The target is a JAB domain-containing protein from Bacteroidota, possibly a single domain of it.

Target sequence: MQSIKKVHYKKQAIEMFQSEIEKFEGLESGGVLIGHLEDDVLIIDKASNGGPNAVHEEFYFRADPNYIDMFIDMEIANSDCKLRYIGEWHTHPQIDPTPSDLDLQSLNEISESSGDFCILLIIGAINFQPKFFSKQAISIIKHVKERKFYLLKLNP

Starting minibinder sequence: MKKLEKLARIYKKELKELGEDVSISEVKIVLFIIAESAKIRGRKPRKRSEEENKIYLKYLAERVKKNKKKLSGSLSAKKLIAYAQLDVLVDQKQ

The two are predicted to dock like this:
Amino acid sequence: MQSIKKVHYKKQAIEMFQSEIEKFEGLESGGVLIGHLEDDVLIIDKASNGGPNAVHEEFYFRADPNYIDMFIDMEIANSDCKLRYIGEWHTHPQIDPTPSDLDLQSLNEISESSGDFCILLIIGAINFQPKFFSKQAISIIKHVKERKFYLLKLNP
Amino acid sequence: MKKLEKLARIYKKELKELGEDVSISEVKIVLFIIAESAKIRGRKPRKRSEEENKIYLKYLAERVKKNKKKLSGSLSAKKLIAYAQLDVLVDQKQ
């Protein structure tokens, strides 16, 4: 299996991040990431919002789990099964993108249910601007068979 | 195919009770998405309670209605295999 070293977020995913940050003005937001693997680069084709019953607070976000399940299944079908669940994203609108212990614990738990790997994108900026995405975001991968978390290099 | 039609009528009734008035063809697309996505999802689906599953189905039906033209044009042999997997669901629901 090719080692995953890099991640590339397509324009539509970055636009979802911007839209959610603008909509929720200083509250945490997030969703799931849908994509595919090309060699050692993980391509993120789409991101969801949190859904109608998501919880958005200054230091807390929880997605609407039934909406997330629907979004995943719908996007797999829309892509004729060429895309899959890759991981999750959320924002730190009042702190930097450094993952908390809880973020890492959550990523570890999710990776165990994913059967291979899972990524977490954290966007940490008071004023998010898509052209500064590489400076405002951290992408972390957890492989189910490994104990460590690895930073992914953003592939422009 | 008679089992898929029966299951679609059950789901249509359940969705109407949730406020979603969907056609049988739309329900069949819903059922196809559930069966097909399970093969490649990348994460095990959560086990949902009956109430959570109704909410999930309502969300999925709403999204299918918005994307019906794209989804209905993609029926294929792969969909027939996914529909065969739905036969198990029909037997369990009865």
């Amino acid at each position: 299996m090719q080692s995953i070293k890099k991640v590339h977020y397509k324009k539509q995913a970055i636009e979802m991040f911007q839209s959610e940050i603008e909509k929720f003005e200083g509250l945490e937001s997030g969703g799931v990431l849908i994509g595919h693997l090309e060699d050692d680069v993980l391509i993120i084709d789409k991101a969801s919002n949190g859904g109608p019953n998501a919880v958005h607070e200054e230091f807390y976000f929880r997605a609407d789990p039934n909406y997330i399940d629907m979004f995943i299944d719908m996007e797999i079908a829309n892509s004729d099964c060429k895309l899959r669940y890759i991981g999750e994203w959320h924002t730190h609108p009042q702190i930097d993108p450094t993952p908390s212990d809880l973020d890492l614990q959550s990523l570890n738990e999710i990776s165990e249910s994913s059967g291979d790997f899972c990524i977490l994108l954290i966007i940490g900026a008071i004023n998010f601007q898509p052209k500064f995405f590489s400076k405002q975001a951290i992408s972390i991968i957890k492989h189910v068979k490994e104990r460590k978390f690895y930073l992914l290099k953003l592939n422009p | 195919m008679k089992k898929l039609e029966k299951l679609a009528r059950i789901y249509k009734k359940e969705l109407k009770e949730l406020g979603e008035d969907v056609s049988i063809s739309e329900v069949k697309i819903v059922l196809f998405i559930i069966a097909e996505s399970a093969k490649i999802r990348g994460r095990k689906p959560r086990k949902r309670s009956e109430e959570e599953n109704k909410i999930y189905l309502k969300y999925l039906a709403e999204r299918v209605k918005k994307n019906k033209k794209k989804l209905s044009g993609s029926l294929s042999a792969k969909k027939l295999i996914a529909y065969a997997q739905l036969d198990v669901l029909v037997d369990q629901k009865q």

All structures and outcomes described here are computed predictions, and none comes from an experiment.

Round 1 applies E36W+R63L to the starting design, the first reference, and predicted binding is much weaker. In the reference, binder E36 rests against target C81, while binder R63 hydrogen bonds to target Y67 and lies across M70 and M74. Leucine cannot make that bond, and tryptophan may be too bulky, but the variant has no reliable pose in which to check either idea.

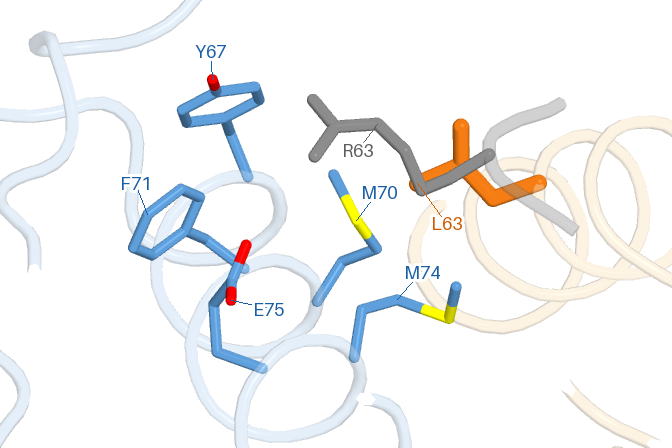
R63L beside target Y67, M70 and M74, with the old side chain gray, the new one orange and target residues blue. Throughout, dashed lines are the polar contacts of just the one model drawn; the text counts only contacts that most of the models share.

With I55Q+R63Y in round 2, predicted binding is about the same, and the reference stays. Binder Q55 touches target N66 just as isoleucine does. Binder Y63 still covers target M70 and M74, but its hydrogen bond goes to N78 instead of Y67. Binder L71 loses contact with target M74, so gains and losses may cancel.

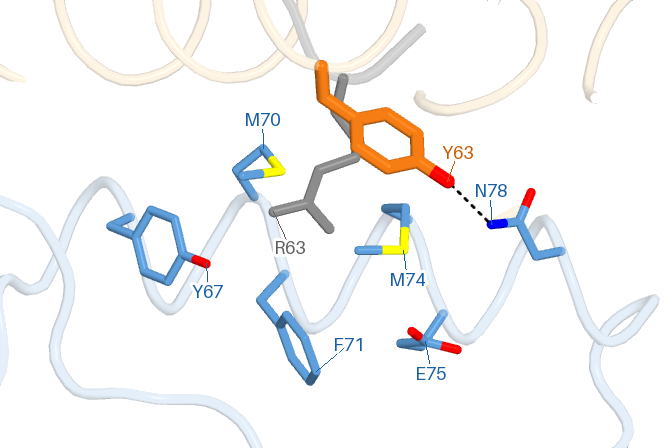
R63Y among target Y67, M70, M74 and N78.

Round 3 tries R48D+L71K, which the calculation strongly disfavors. Binder loop residue R48 normally forms a salt bridge with target D69, so aspartate would replace attraction with repulsion. L71K also puts a charge where the binder meets the nonpolar target M74. No dependable complex emerges, and either change could be responsible.

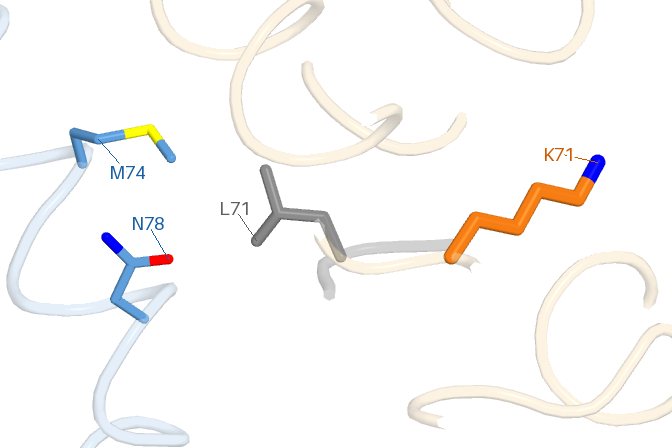
L71K near target M74 and N78, with the variant laid onto the earlier pose.

G42K+N67F, in round 4, leaves predicted binding essentially unchanged and is not kept. Binder loop residue G42 only grazes the target, whereas lysine reaches target D116 for a salt bridge, at the price of approaching the positive R84. Binder F67 touches target M74, as asparagine does. The salt bridge from binder R46 to target D69 and the contact from binder E52 to target N66 disappear, perhaps offsetting the gain.

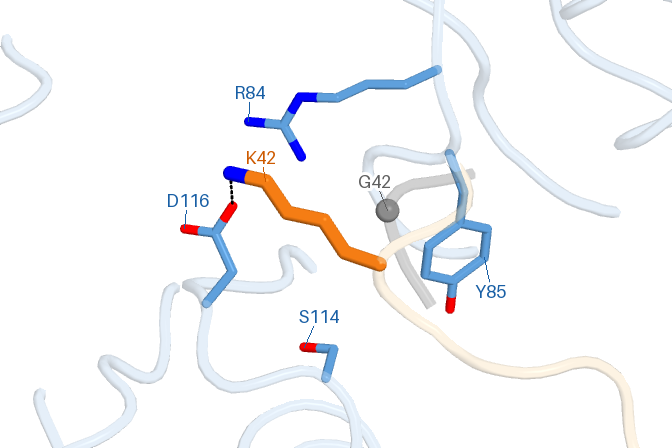
G42K with target R84, Y85, S114 and D116.

Round 5 combines R41E+R48M+L60F+K70R, and predicted binding drops sharply, with no credible pose. In the reference, binder R41 on helix 2 forms salt bridges with target D69 and D73 and leans on I72 and I76. Reversing its charge while neutralizing binder R48 probably spoils the match to this acidic patch. The effects of enlarging binder L60, on target M70, or replacing binder K70, at the fringe near target N78, cannot be separated out.

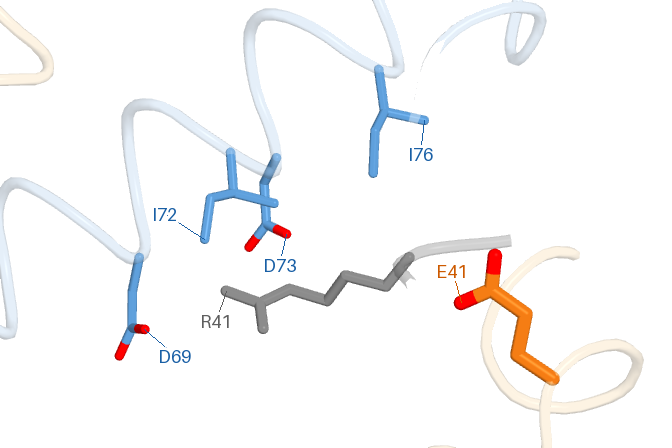
R41E facing target D69, I72, D73 and I76, with the variant laid onto the earlier pose.

The calculation heavily disfavors I33K+S37P in round 6. Both positions lie on binder helix 2, where I33 sits against target D73, M74 and A77, and S37 hydrogen bonds to D73 and touches I76. Lysine brings charge to a partly nonpolar surface, and proline removes the hydroxyl and may kink the helix. The resulting pose is too uncertain to confirm this.

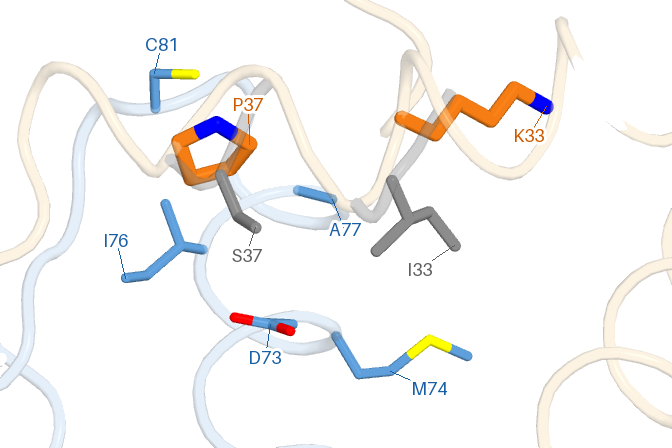
S37P and I33K near target D73, M74, I76 and A77.

For R48K+E52G+Y59S+L71K in round 7, predicted binding is far weaker, and no trustworthy pose is found. Binder Y59 on helix 3 spreads over target P52, D64, N66, Y67 and M70 and hydrogen bonds to N53 and D64. Serine is too short to do the same, making it a likely culprit. However, the binder's contacts from R48 to target D69, E52 to target N66 and L71 to target M74 are also at risk.

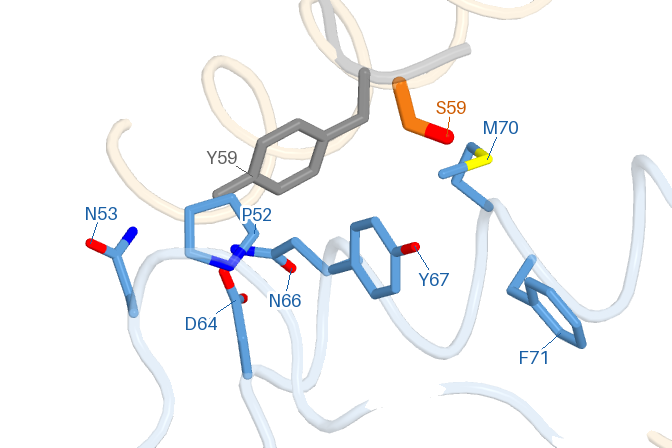
Y59S by target P52, N53, D64 and Y67, with the variant laid onto the earlier pose.

Round 8 pairs F32W+R63Y, and predicted binding is stronger. Binder F32 on helix 2 has no steady contact, but the larger tryptophan reaches target A77. Binder Y63 behaves as in round 2, covering target M70 and M74 and bonding to N78, while binder L71 again leaves M74. The comparison points toward W32, although round 2 also includes I55Q. Both changes enter the reference.

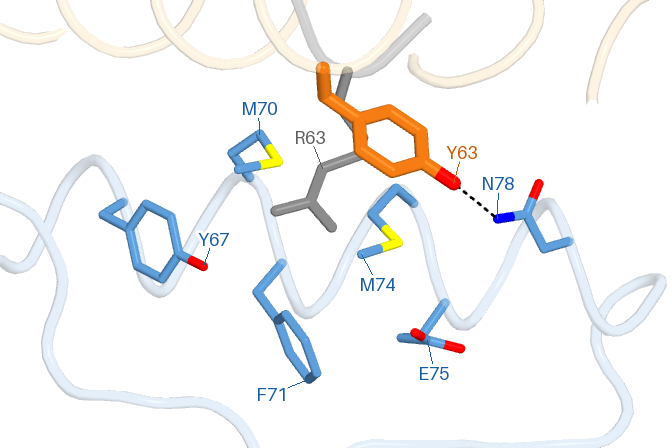
R63Y with target M70, M74, E75 and N78.

S37L+Y59F follows in round 9 and is strongly disfavored by the calculation, which cannot place the binder reliably. Phenylalanine keeps the ring at binder position 59 but lacks the hydroxyl for bonding to target N53 and D64. Leucine may also crowd the spot where binder S37 meets target D73 and I76.

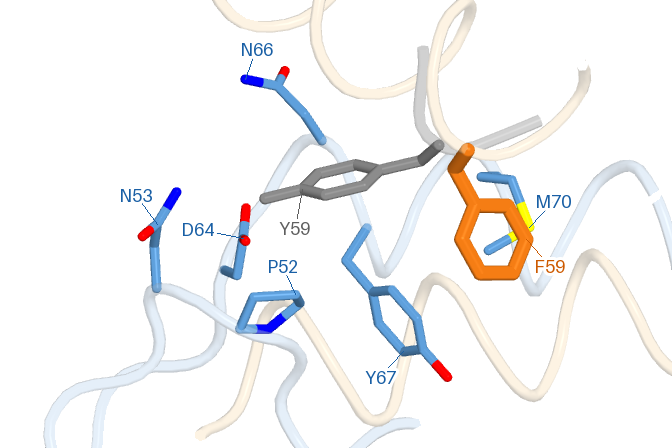
Y59F near target N53, D64 and Y67, with the variant laid onto the earlier pose.

In round 10, E52G+L60A makes predicted binding much weaker. Both changes trim binder helix 3, leaving G52 scarcely touching target N66 and A60 only brushing target M70 and M74. Binder Y63 loses its bond to target N78, and binder K70 comes near the like-charged target K46. Glycine may also loosen the helix.

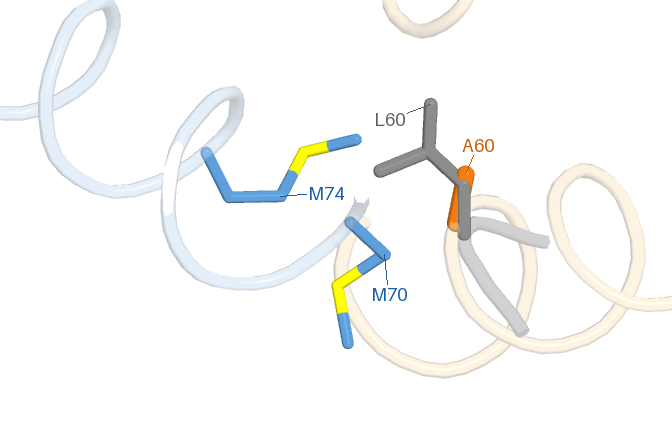
L60A opposite target M70 and M74.

Round 11 introduces E36D+I40T+E52M+Y63F, and predicted binding falls a long way. Binder D36 stays near the like-charged target D80 and loses C81. Binder T40 bonds to the backbone of target C81 but gives up the nonpolar contact with I76. Binder M52 hardly reaches target N66, binder R46 loses its bond there, and binder F63 cannot bond to target N78. New contacts from binder G42 and R43 to target R84, Y85 and I110 apparently do not compensate.

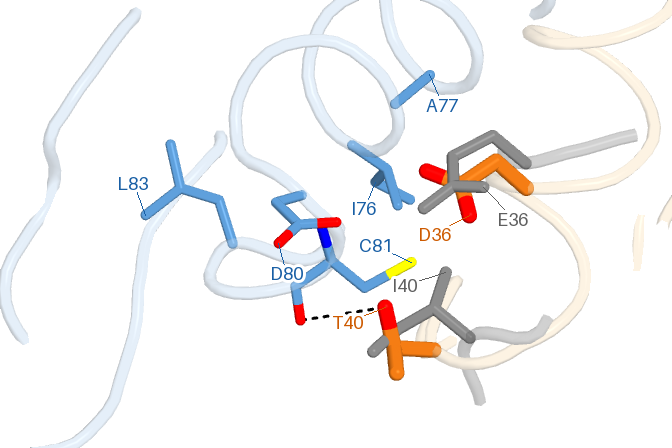
I40T and E36D near target I76, A77, D80 and C81.

I55K+L60P, in round 12, is disfavored by a wide margin and yields no convincing complex. In the reference, binder I55 touches target N66 and binder L60 touches target M70. Proline probably distorts helix 3 right beside binder Y59, though lysine may contribute too.

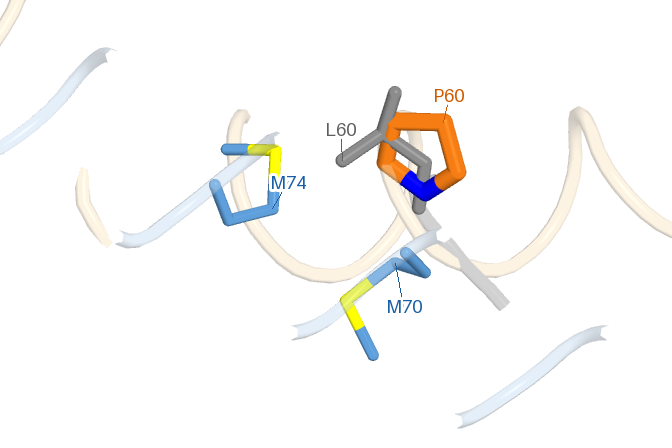
L60P next to target M70 and M74.

Round 13 tests E36Y+Y59I, and predicted binding is far weaker, with the pose unresolved. Isoleucine offers neither the ring nor the hydroxyl that binder Y59 uses around target P52, N53 and D64. Tyrosine also adds bulk where binder E36 meets target A77 and C81, so the cause remains ambiguous.

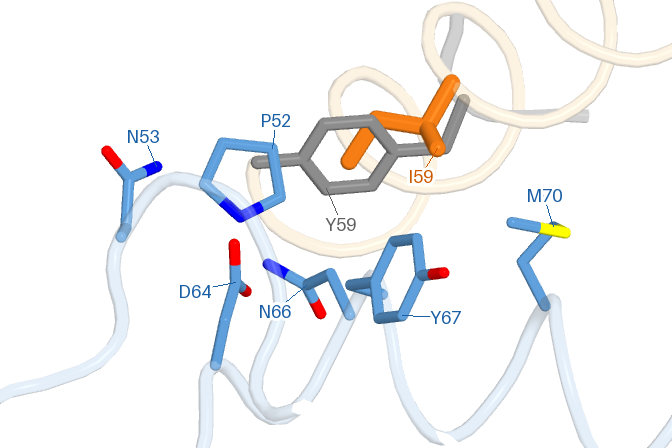
Y59I by target P52, N53, D64 and Y67, with the variant laid onto the earlier pose.

The calculation favors D21K+I40L+I55Q+D87M in round 14, and this becomes the reference. Binder L40 keeps isoleucine's contacts with target I76 and C81, adds R84 and makes a backbone hydrogen bond with Y85. Binder Q55 stays on target N66, binder M87 grazes target D73, and position 21 has no steady contact before or after.

Elsewhere, binder L60 reaches target M74, and binder Y63 and S72 bond to target E75 and N78, respectively. Binder W32 and E36 leave target A77, and binder I33 leaves target D73. The binder seems to settle slightly differently, and no single change can be credited.

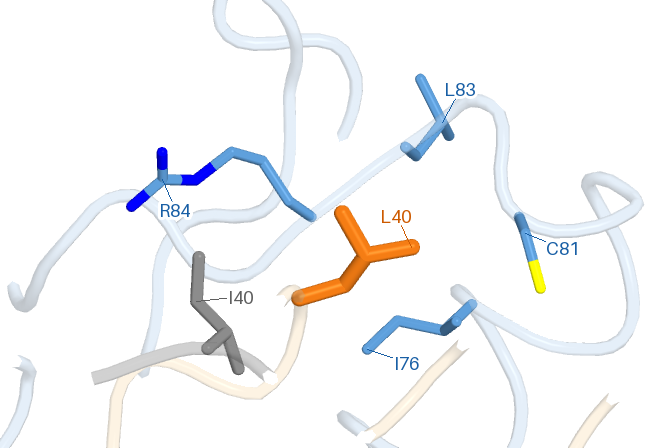
I40L with target I76, C81, L83 and R84, the old binder laid onto the new pose.

Round 15 makes I29R+L60A, and predicted binding is stronger, so both are kept. Binder position 29, on helix 2, has no steady target contact with either side chain. Binder A60 largely withdraws from target M70 and M74, while binder Y63 now lies against target E75. These contacts do not clearly explain the gain. L60A is tolerated here, suggesting that the loss in round 10 reflects E52G or the different background.

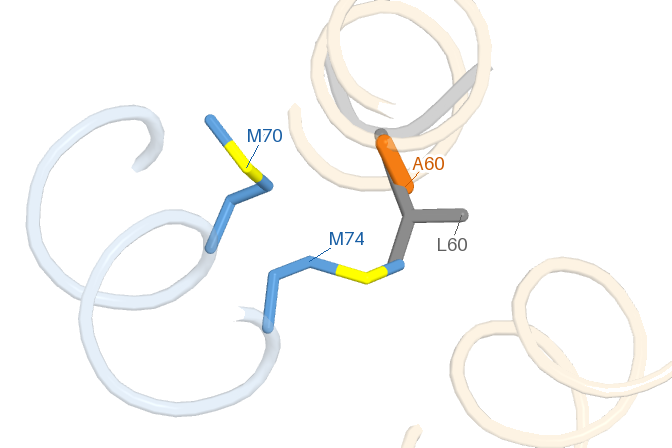
L60A across from target M70 and M74.

This design is the best overall, with a confidently modelled interface and much stronger predicted binding than the start. It carries D21K+I29R+F32W+I40L+I55Q+L60A+R63Y+D87M.

Final sequence: MKKLEKLARIYKKELKELGEKVSISEVKRVLWIIAESAKLRGRKPRKRSEEENKQYLKYAAEYVKKNKKKLSGSLSAKKLIAYAQLMVLVDQKQ

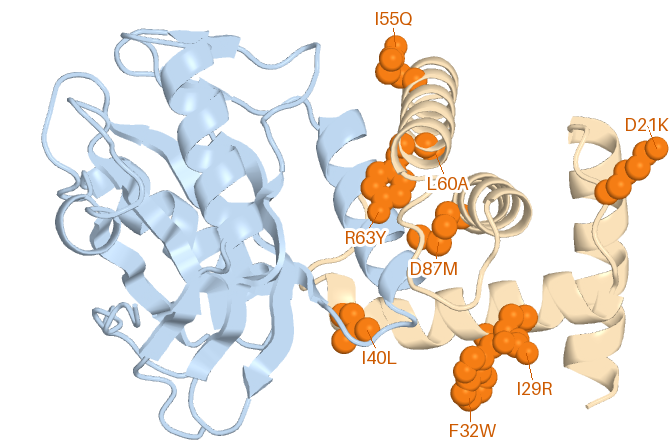
The whole final complex, with the target pale blue, the binder pale orange and side chains that differ from the start as orange spheres.

The predictions favor a binder that covers the target helix from P65 to N78 with matching charges and nonpolar surfaces. Binder R41, R43, R46 and R48 supply positive charge for target D69, D73 and E88. Tyrosines suit binder positions 56, 59 and 63, where the rings cover target M70 and the hydroxyls can bond to target D73, N53, D64 and E75. Binder I33, L40 and L80 provide nonpolar contact with target A77, I76 and M74. Binder Y83 adds a ring against target D73 and A77, and the binder's S72 to S74 loop bonds to target N78 and D80.

Binder position 55 accepts isoleucine or glutamine, and position 60 can be small in the final setting. The calculation disfavors variants that put acids at binder 41 or 48, replace Y59 or E52, place proline in the contacting helices, or put a large ring at 36 or lysine at 71. Each of these comes bundled with other changes, so they are patterns to avoid rather than isolated effects.